The target was a flavin reductase-like domain-containing protein from Negativicutes.

Target sequence: MNEHIEPFSYAEALMKALPKGVLLSTEKKGAMNTMVIGWGALGTNWGKPVLTVYVRESRLTRDYLDASGEFTVNVPLGAVDPEIIKVCGSKSGRDLDKIKTLSLTVQQGETVKAPAFKELPLTFECKVLFRQVEALENLAQQEGKWYPADQNGNKDRHIQYIAEITSAYIVK

Starting binder sequence: SDFGLSEEDQKQLQIVLKVIREFFPNFTDKNILAVYVDDDSQDDDPDAKVFVVFFKDPDDDDGNDYTRVYKYKHGDLFPLNM

Backbone model:
Amino acid sequence: MNEHIEPFSYAEALMKALPKGVLLSTEKKGAMNTMVIGWGALGTNWGKPVLTVYVRESRLTRDYLDASGEFTVNVPLGAVDPEIIKVCGSKSGRDLDKIKTLSLTVQQGETVKAPAFKELPLTFECKVLFRQVEALENLAQQEGKWYPADQNGNKDRHIQYIAEITSAYIVK
Amino acid sequence: SDFGLSEEDQKQLQIVLKVIREFFPNFTDKNILAVYVDDDSQDDDPDAKVFVVFFKDPDDDDGNDYTRVYKYKHGDLFPLNM
């Protein structure tokens, strides 16, 4: 079944995987959602192992996280089907059931309602402790690179979520 | 290379590639594994396109794949997967 791990024993694996893309997965009222993320941090806050993730204001995942306060981070160990990254990184769950379209092998979370997947087996289950909208004023030239305003002036900032890791494992 | 894209999409791709080179300074077109262009189904916006670029970083000795996804709309780029 699940092979339980200490979260920090896989810190290098997670940090190396983030720039390539990992999944951030959520659940709201029985509906599952997933997207690709590339930013994050492992750390210690409030005496707890925590995982920090960043989700843009416009994402369906942001709506789900604000409602549930729970998520999983789903990390490949080895090669991943590029179609998973393409679909989950380019489509919205508003318009496509990504999990069904990709035929992902869903497993129920142990401590959260968000899913785990056999295809991205390194799993961190998380409960949000802290949420903050990103302040942009110190980014200087980086602001224009990451947060170009759209036609309505919206910059689509990231929201930072710092979450307690409530379970960590490799799906078998 | 034209990646099977229209002339307009090729122009827009060059803007995307310039942004990728800001993060990957030794990246060149030979490092591109695939490029996909699609409509932005989120907004059903006929003026928006989504570019998905799969590539290698020539400085990554581990040979990992990288993905960047950008929405192109009215001359602007918006990162989708970062």

Every structure and ranking described here was predicted by computer rather than measured.

## Val69Asn

The starting binder served as the first template, the design on which a mutant was built and against which it was judged. It had no reliable placement on the target, so its contacts were unknown. Val69Asn put a polar amide on its third strand. The mutant ranked lower and could not be placed either.

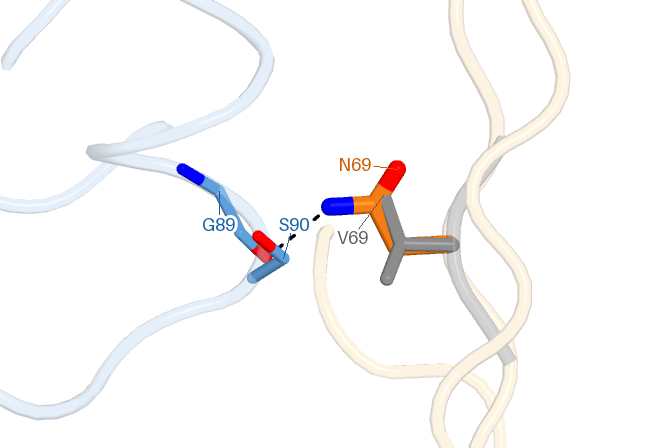
Binder substitution Val69Asn, with the old side chain in gray, the new one in orange, and target Gly89 and Ser90 in blue. In every panel, a dashed line is a polar contact in that particular model; the description keeps to bonds found in a majority of the models.

## Asp38Trp

On the binder's first strand, Asp38Trp exchanged a small acid for a bulky aromatic. The predicted effect was negative, and no dependable pose emerged to explain why.

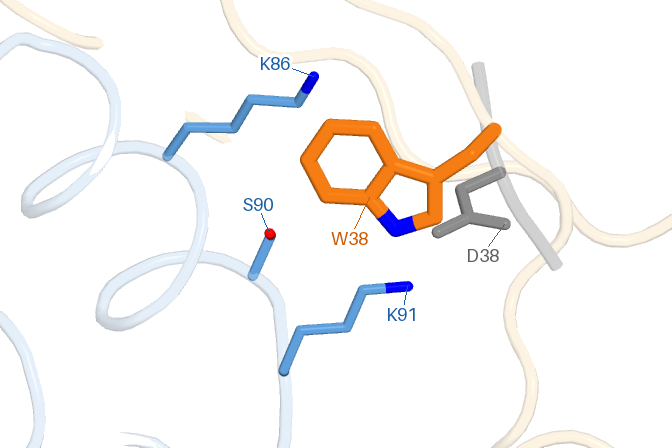
Asp38Trp with target Lys86, Ser90 and Lys91.

## Pro79Arg

Pro79Arg replaced a rigid ring in the binder's fourth strand with a long, positively charged side chain. It was predicted to impair binding. The pose stayed uncertain, though losing proline's backbone constraint may have mattered.

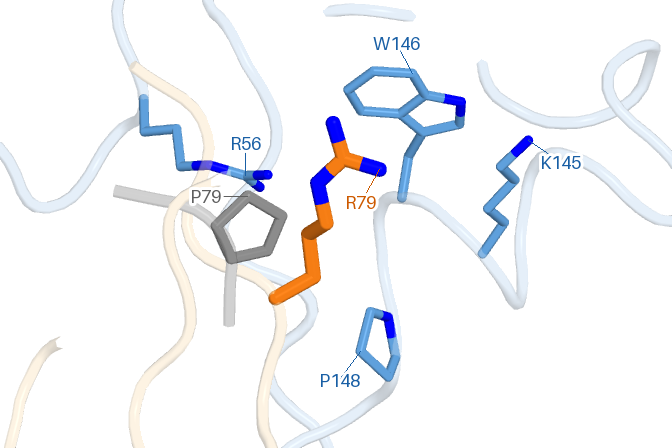
Pro79Arg with target Arg56, Lys145, Trp146 and Pro148.

## Leu80Val

In the binder's adjoining loop, Leu80Val shortened a hydrophobic side chain. This mutant was predicted to bind worse, with no trustworthy contacts to suggest a cause.

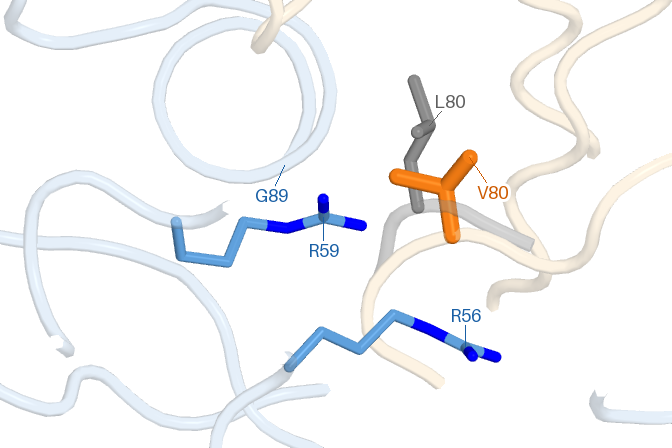
Leu80Val with target Arg56, Arg59 and Gly89.

## His74Asn

His74Asn traded an imidazole in a binder loop for a smaller amide. The ranking hardly moved and the placement remained unresolved, so the template was kept.

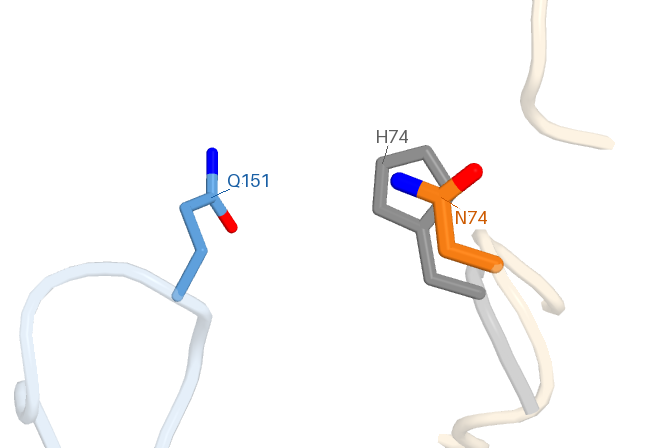
His74Asn with target Gln151.

## Glu22Phe

Glu22Phe swapped a negative charge on the binder's first helix for a nonpolar ring. The mutant ranked lower, and its position on the target was too uncertain to interpret.

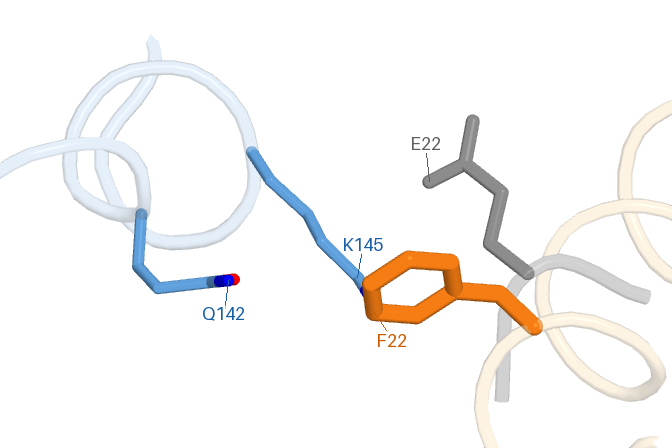
Glu22Phe with target Gln142 and Lys145.

## Phe78Trp

Phe78Trp enlarged an aromatic side chain on the binder's fourth strand. Predicted binding was about the same, still without a clear pose, and the substitution was set aside.

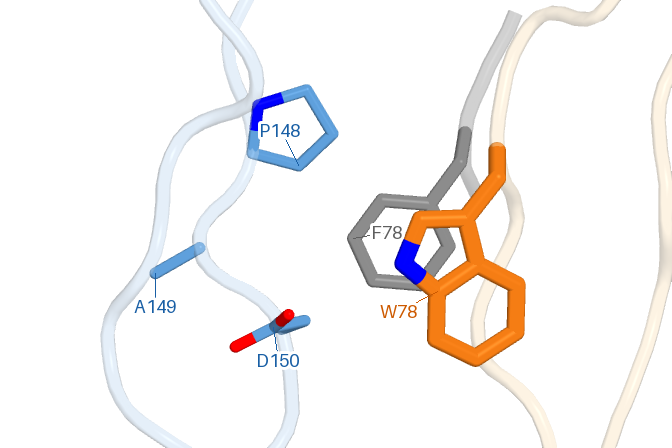
Phe78Trp with target Pro148, Ala149 and Asp150.

## Val69His

Val69His introduced a polar aromatic ring on the binder's third strand. The predicted effect was negative, and the complex remained poorly defined.

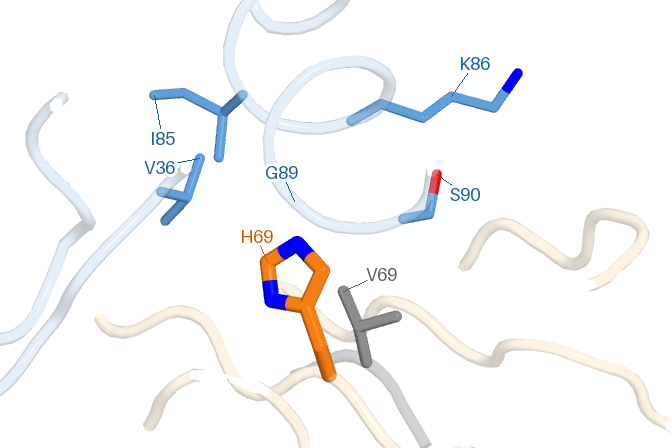
Val69His with target Val36, Ile85, Gly89 and Ser90.

## Val69Phe

Val69Phe gave the same binder position a larger, nonpolar ring. This mutant was predicted to bind better and became the template.

The binder now had a well-defined pose, with Phe69 resting against target Val36, Ile85, Gly89 and Ser90. Glycine leaves room on a helix surface, and the nearby valine and isoleucine offer hydrophobic contact. The binder's valine was probably too short to cover this patch, while asparagine and histidine were too polar.

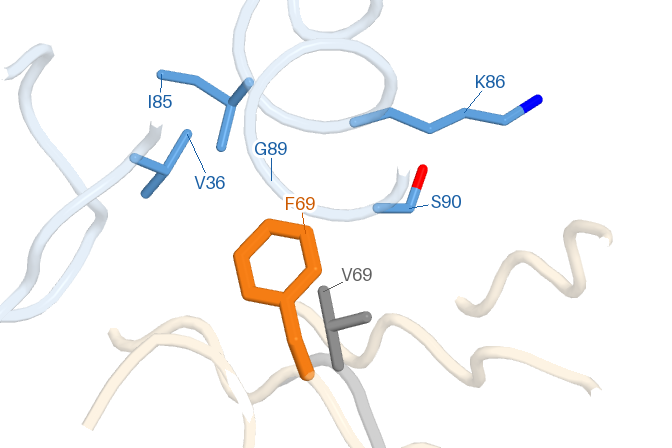
Val69Phe with target Val36, Ile85, Gly89 and Ser90.

## Glu22Asp, Phe69Ser and Asn81Met

Glu22Asp shortened a helix residue that grazed target Lys145, and Phe69Ser removed the ring from the patch around target Ile85. Asn81Met altered a loop residue that touched target Val36 and shared a backbone hydrogen bond with target Gly38.

The mutant ranked far lower and lost its defined pose. Removing the ring was a plausible cause, although the three effects could not be separated.

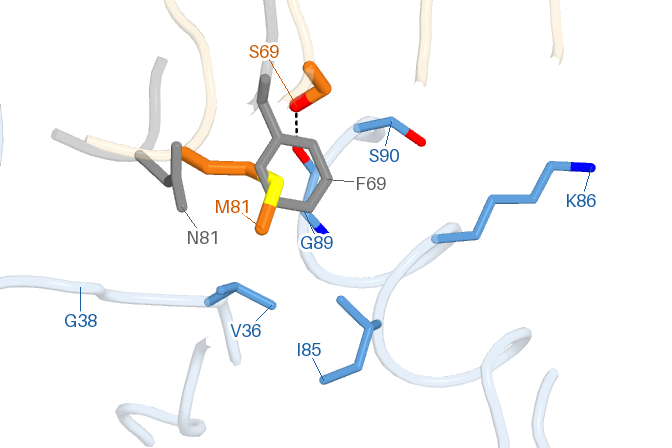
Asn81Met and Phe69Ser with target Val36, Gly38, Ile85 and Gly89.

## Phe54Gln

On the binder's second strand, Phe54 lay against target Pro82 and Ile85. Phe54Gln replaced its ring with a flexible amide and was predicted to impair binding severely. The binder could no longer be placed reliably, suggesting that this template depended on the ring's hydrophobic contact with the target helix.

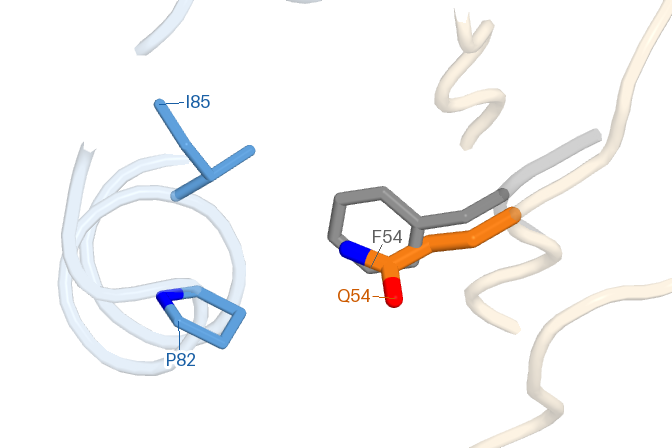
Phe54Gln with target Pro82 and Ile85.

## Gln42Arg, Asp65Trp and Pro79Thr

Gln42Arg changed a loop residue that brushed target Asp95. Asp65Trp replaced a loop acid that held target Lys20 through a salt bridge and a backbone hydrogen bond. Pro79Thr removed a ring lying against target Trp146 and Pro148, at a position whose backbone hydrogen-bonded to target Arg56.

The predicted effect was strongly negative, and no convincing pose remained. Lost charge pairing and lost packing could both have contributed.

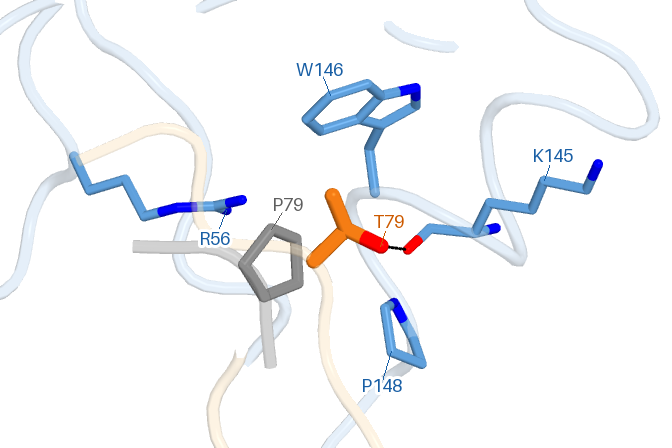
Pro79Thr with target Arg56, Lys145, Trp146 and Pro148.

## Asp76Ile

Asp76, on the binder's fourth strand, had no consistent partner on the target. Asp76Ile made it hydrophobic. The mutant ranked far higher and became the template.

Ile76 itself only skimmed target Pro148, but the binder's tail rearranged. Its Leu80 backbone hydrogen-bonded to target Arg56, its Asn81 met target Met35, and its Met82 reached target Lys20 while giving up packing on target Trp39 and Trp146 and a bond to target Arg56. Isoleucine favors strands, so it may have steadied the segment leading into the tail.

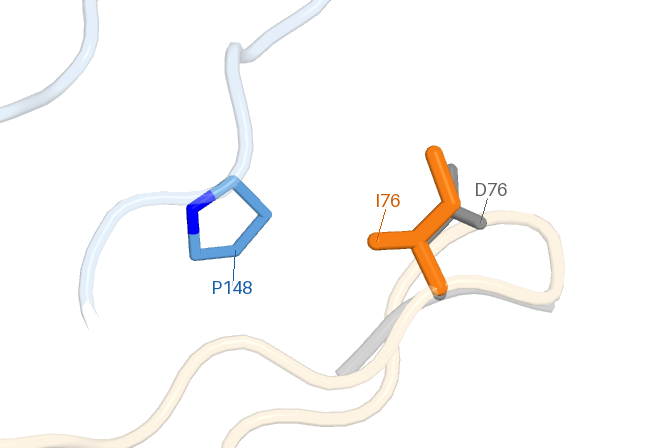
Asp76Ile with target Pro148.

## Phe27Leu

Phe27Leu trimmed a binder loop residue that made no lasting contact with the target. It was predicted to improve binding and was carried forward.

Leu27 also stayed off the interface, so the effect was presumably indirect. Binder Val52 gained contact with target Lys86, and binder Asp60 and Asp62 engaged target Lys20 through a salt bridge and a backbone hydrogen bond, respectively. Meanwhile, binder Phe54 left target Ile85, binder Asn64 left target Lys16, and binder Asp65 lost its backbone bond to target Lys20.

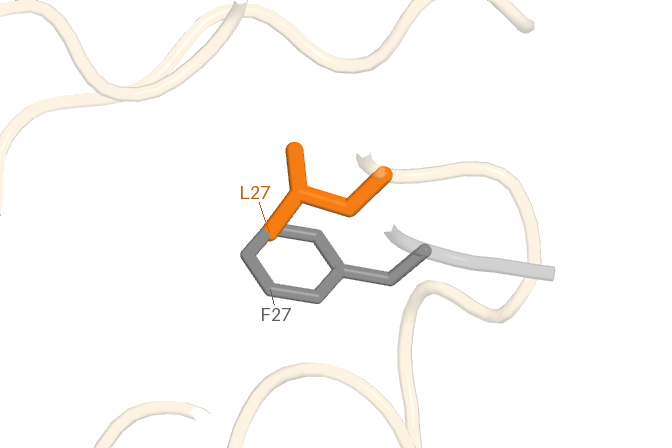
Phe27Leu, with no target residue near enough to draw.

## Phe23Tyr, Ser41Asp and Met82His

Phe23Tyr added a hydroxyl to a helix residue touching target Lys145 and Trp146, and Ser41Asp put a loop acid beside target Asp95. Met82His replaced the binder's last residue, which nestled among target Pro19, Lys20, Gly21 and Gly38 and made a backbone hydrogen bond to target Trp39.

The mutant was predicted to bind far worse. Tyr23 hydrogen-bonded to target Gln142 and Trp146, and Asp41 paired with target Lys91. However, His82 shifted to target Val36 and Ile37, and binder Asp60 and Asp62 released target Lys20. The new polar contacts may not have offset the lost methionine packing or the closeness of two acids, but no single cause was isolated.

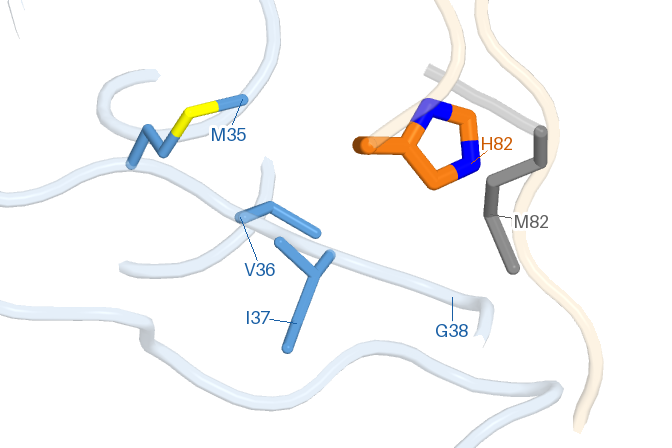
Met82His with target Met35, Val36, Ile37 and Gly38, with the old binder superimposed on the new pose.

## Phe54Gln with Ile76 and Leu27

In the current template, binder Phe54 leaned on target Pro82 and Lys86. Phe54Gln left the ranking essentially unchanged and was not adopted.

Gln54 hydrogen-bonded to the backbone of target Pro82. The ring had perhaps become dispensable because it no longer covered target Ile85 and other contacts now supported the pose.

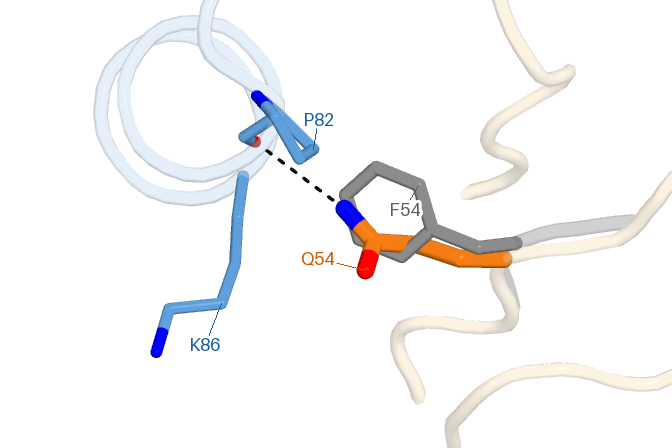
Phe54Gln with target Pro82 and Lys86.

## Asp60Gln, Gly63Asp and Asn64Tyr

Within one binder loop, Asp60Gln neutralized the salt-bridge partner of target Lys20, and Gly63Asp replaced a glycine lightly touching that lysine. Asn64Tyr enlarged a residue that lay against target Ala79 and Val80 and hydrogen-bonded to target Lys20 and the backbone of target Gly78 and Val80.

The predicted effect was negative. Neither Gln60 nor Asp63 held a contact, Tyr64 only rested on target Lys20, and binder Asp62 lost its bond to that lysine. Together, the substitutions probably dismantled a useful polar network.

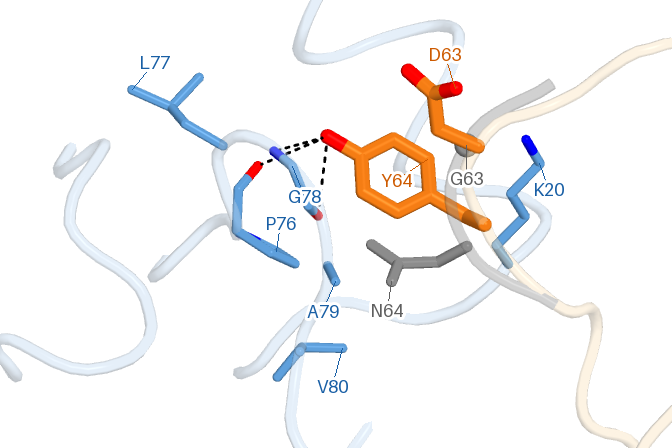
Asn64Tyr and Gly63Asp with target Lys20, Gly78, Ala79 and Val80.

## Phe23Tyr, Ser41Pro and Phe54Gln

Phe23Tyr modified the ring beside target Lys145 and Trp146, Ser41Pro constrained the loop touching target Asp95, and Phe54Gln replaced the ring on target Pro82 and Lys86. The mutant ranked higher, and all three substitutions were kept.

Tyr23 sat against target Trp146, Pro41 stayed on target Asp95, and Gln54 bonded to the backbone of target Pro82. Binder Gln42 gained packing on target Arg94 and a hydrogen bond to target Asp95, while the tail lost backbone bonds to target Arg59 and Gly38. Proline may have positioned its neighbor Gln42, but the gain could be assigned only to the combination.

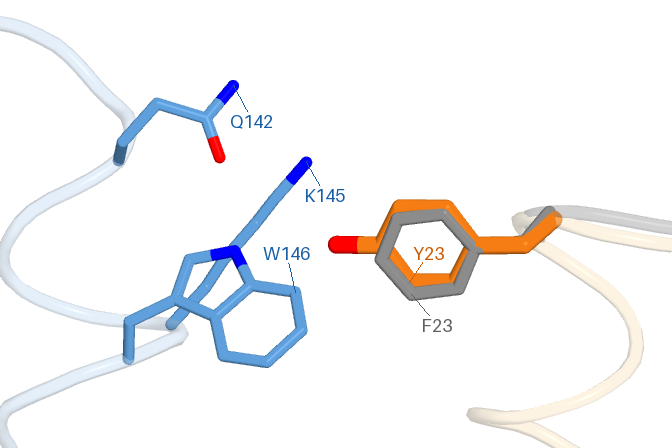
Phe23Tyr with target Gln142, Lys145 and Trp146.

## What the predictions favored

The best design carried Phe23Tyr, Phe27Leu, Ser41Pro, Phe54Gln, Val69Phe and Asp76Ile. It ranked far above the start, with a confidently modelled interface.

Final binder sequence: SDFGLSEEDQKQLQIVLKVIREYFPNLTDKNILAVYVDDDPQDDDPDAKVFVVQFKDPDDDDGNDYTRFYKYKHGILFPLNM

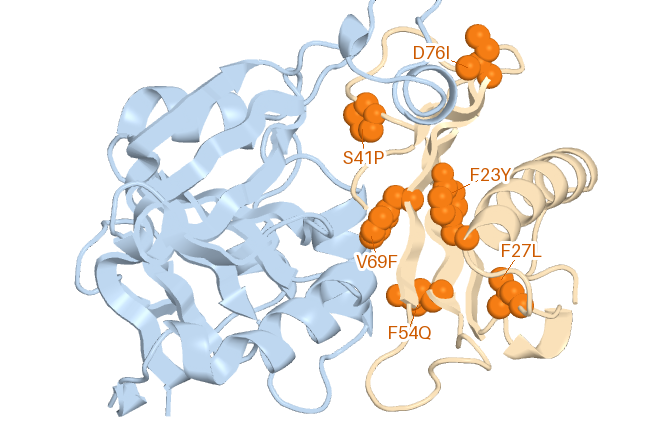
The final complex, with the target in pale blue, the binder in pale orange, and side chains that differ from the start as orange spheres.

The clearest predicted preferences came from single binder substitutions: a nonpolar aromatic at position 69 against the target helix around Ile85 and Gly89, isoleucine over aspartate at 76, and leucine over phenylalanine at 27, away from the interface. Proline at 79, against target Trp146 and Pro148, also outranked arginine.

Support for other features came mainly from combined substitutions and modelled contacts. These favored methionine at binder position 82 near target Pro19 and Gly38, an aromatic at 23 on target Trp146, and proline and glutamine at 41 and 42 beside target Asp95. Binder acids at 22, 38 and 60 paired with target Lys145, Lys91 and Lys20, respectively, and a small amide at 64 bonded to the target's backbone.

The predictions argued against polar residues at binder position 69, bulky aromatics in place of the acids at 22 and 38, and disruption of the loop around target Lys20. Glutamine at binder position 54 was costly in an early template and tolerated only once the rest of the design had improved.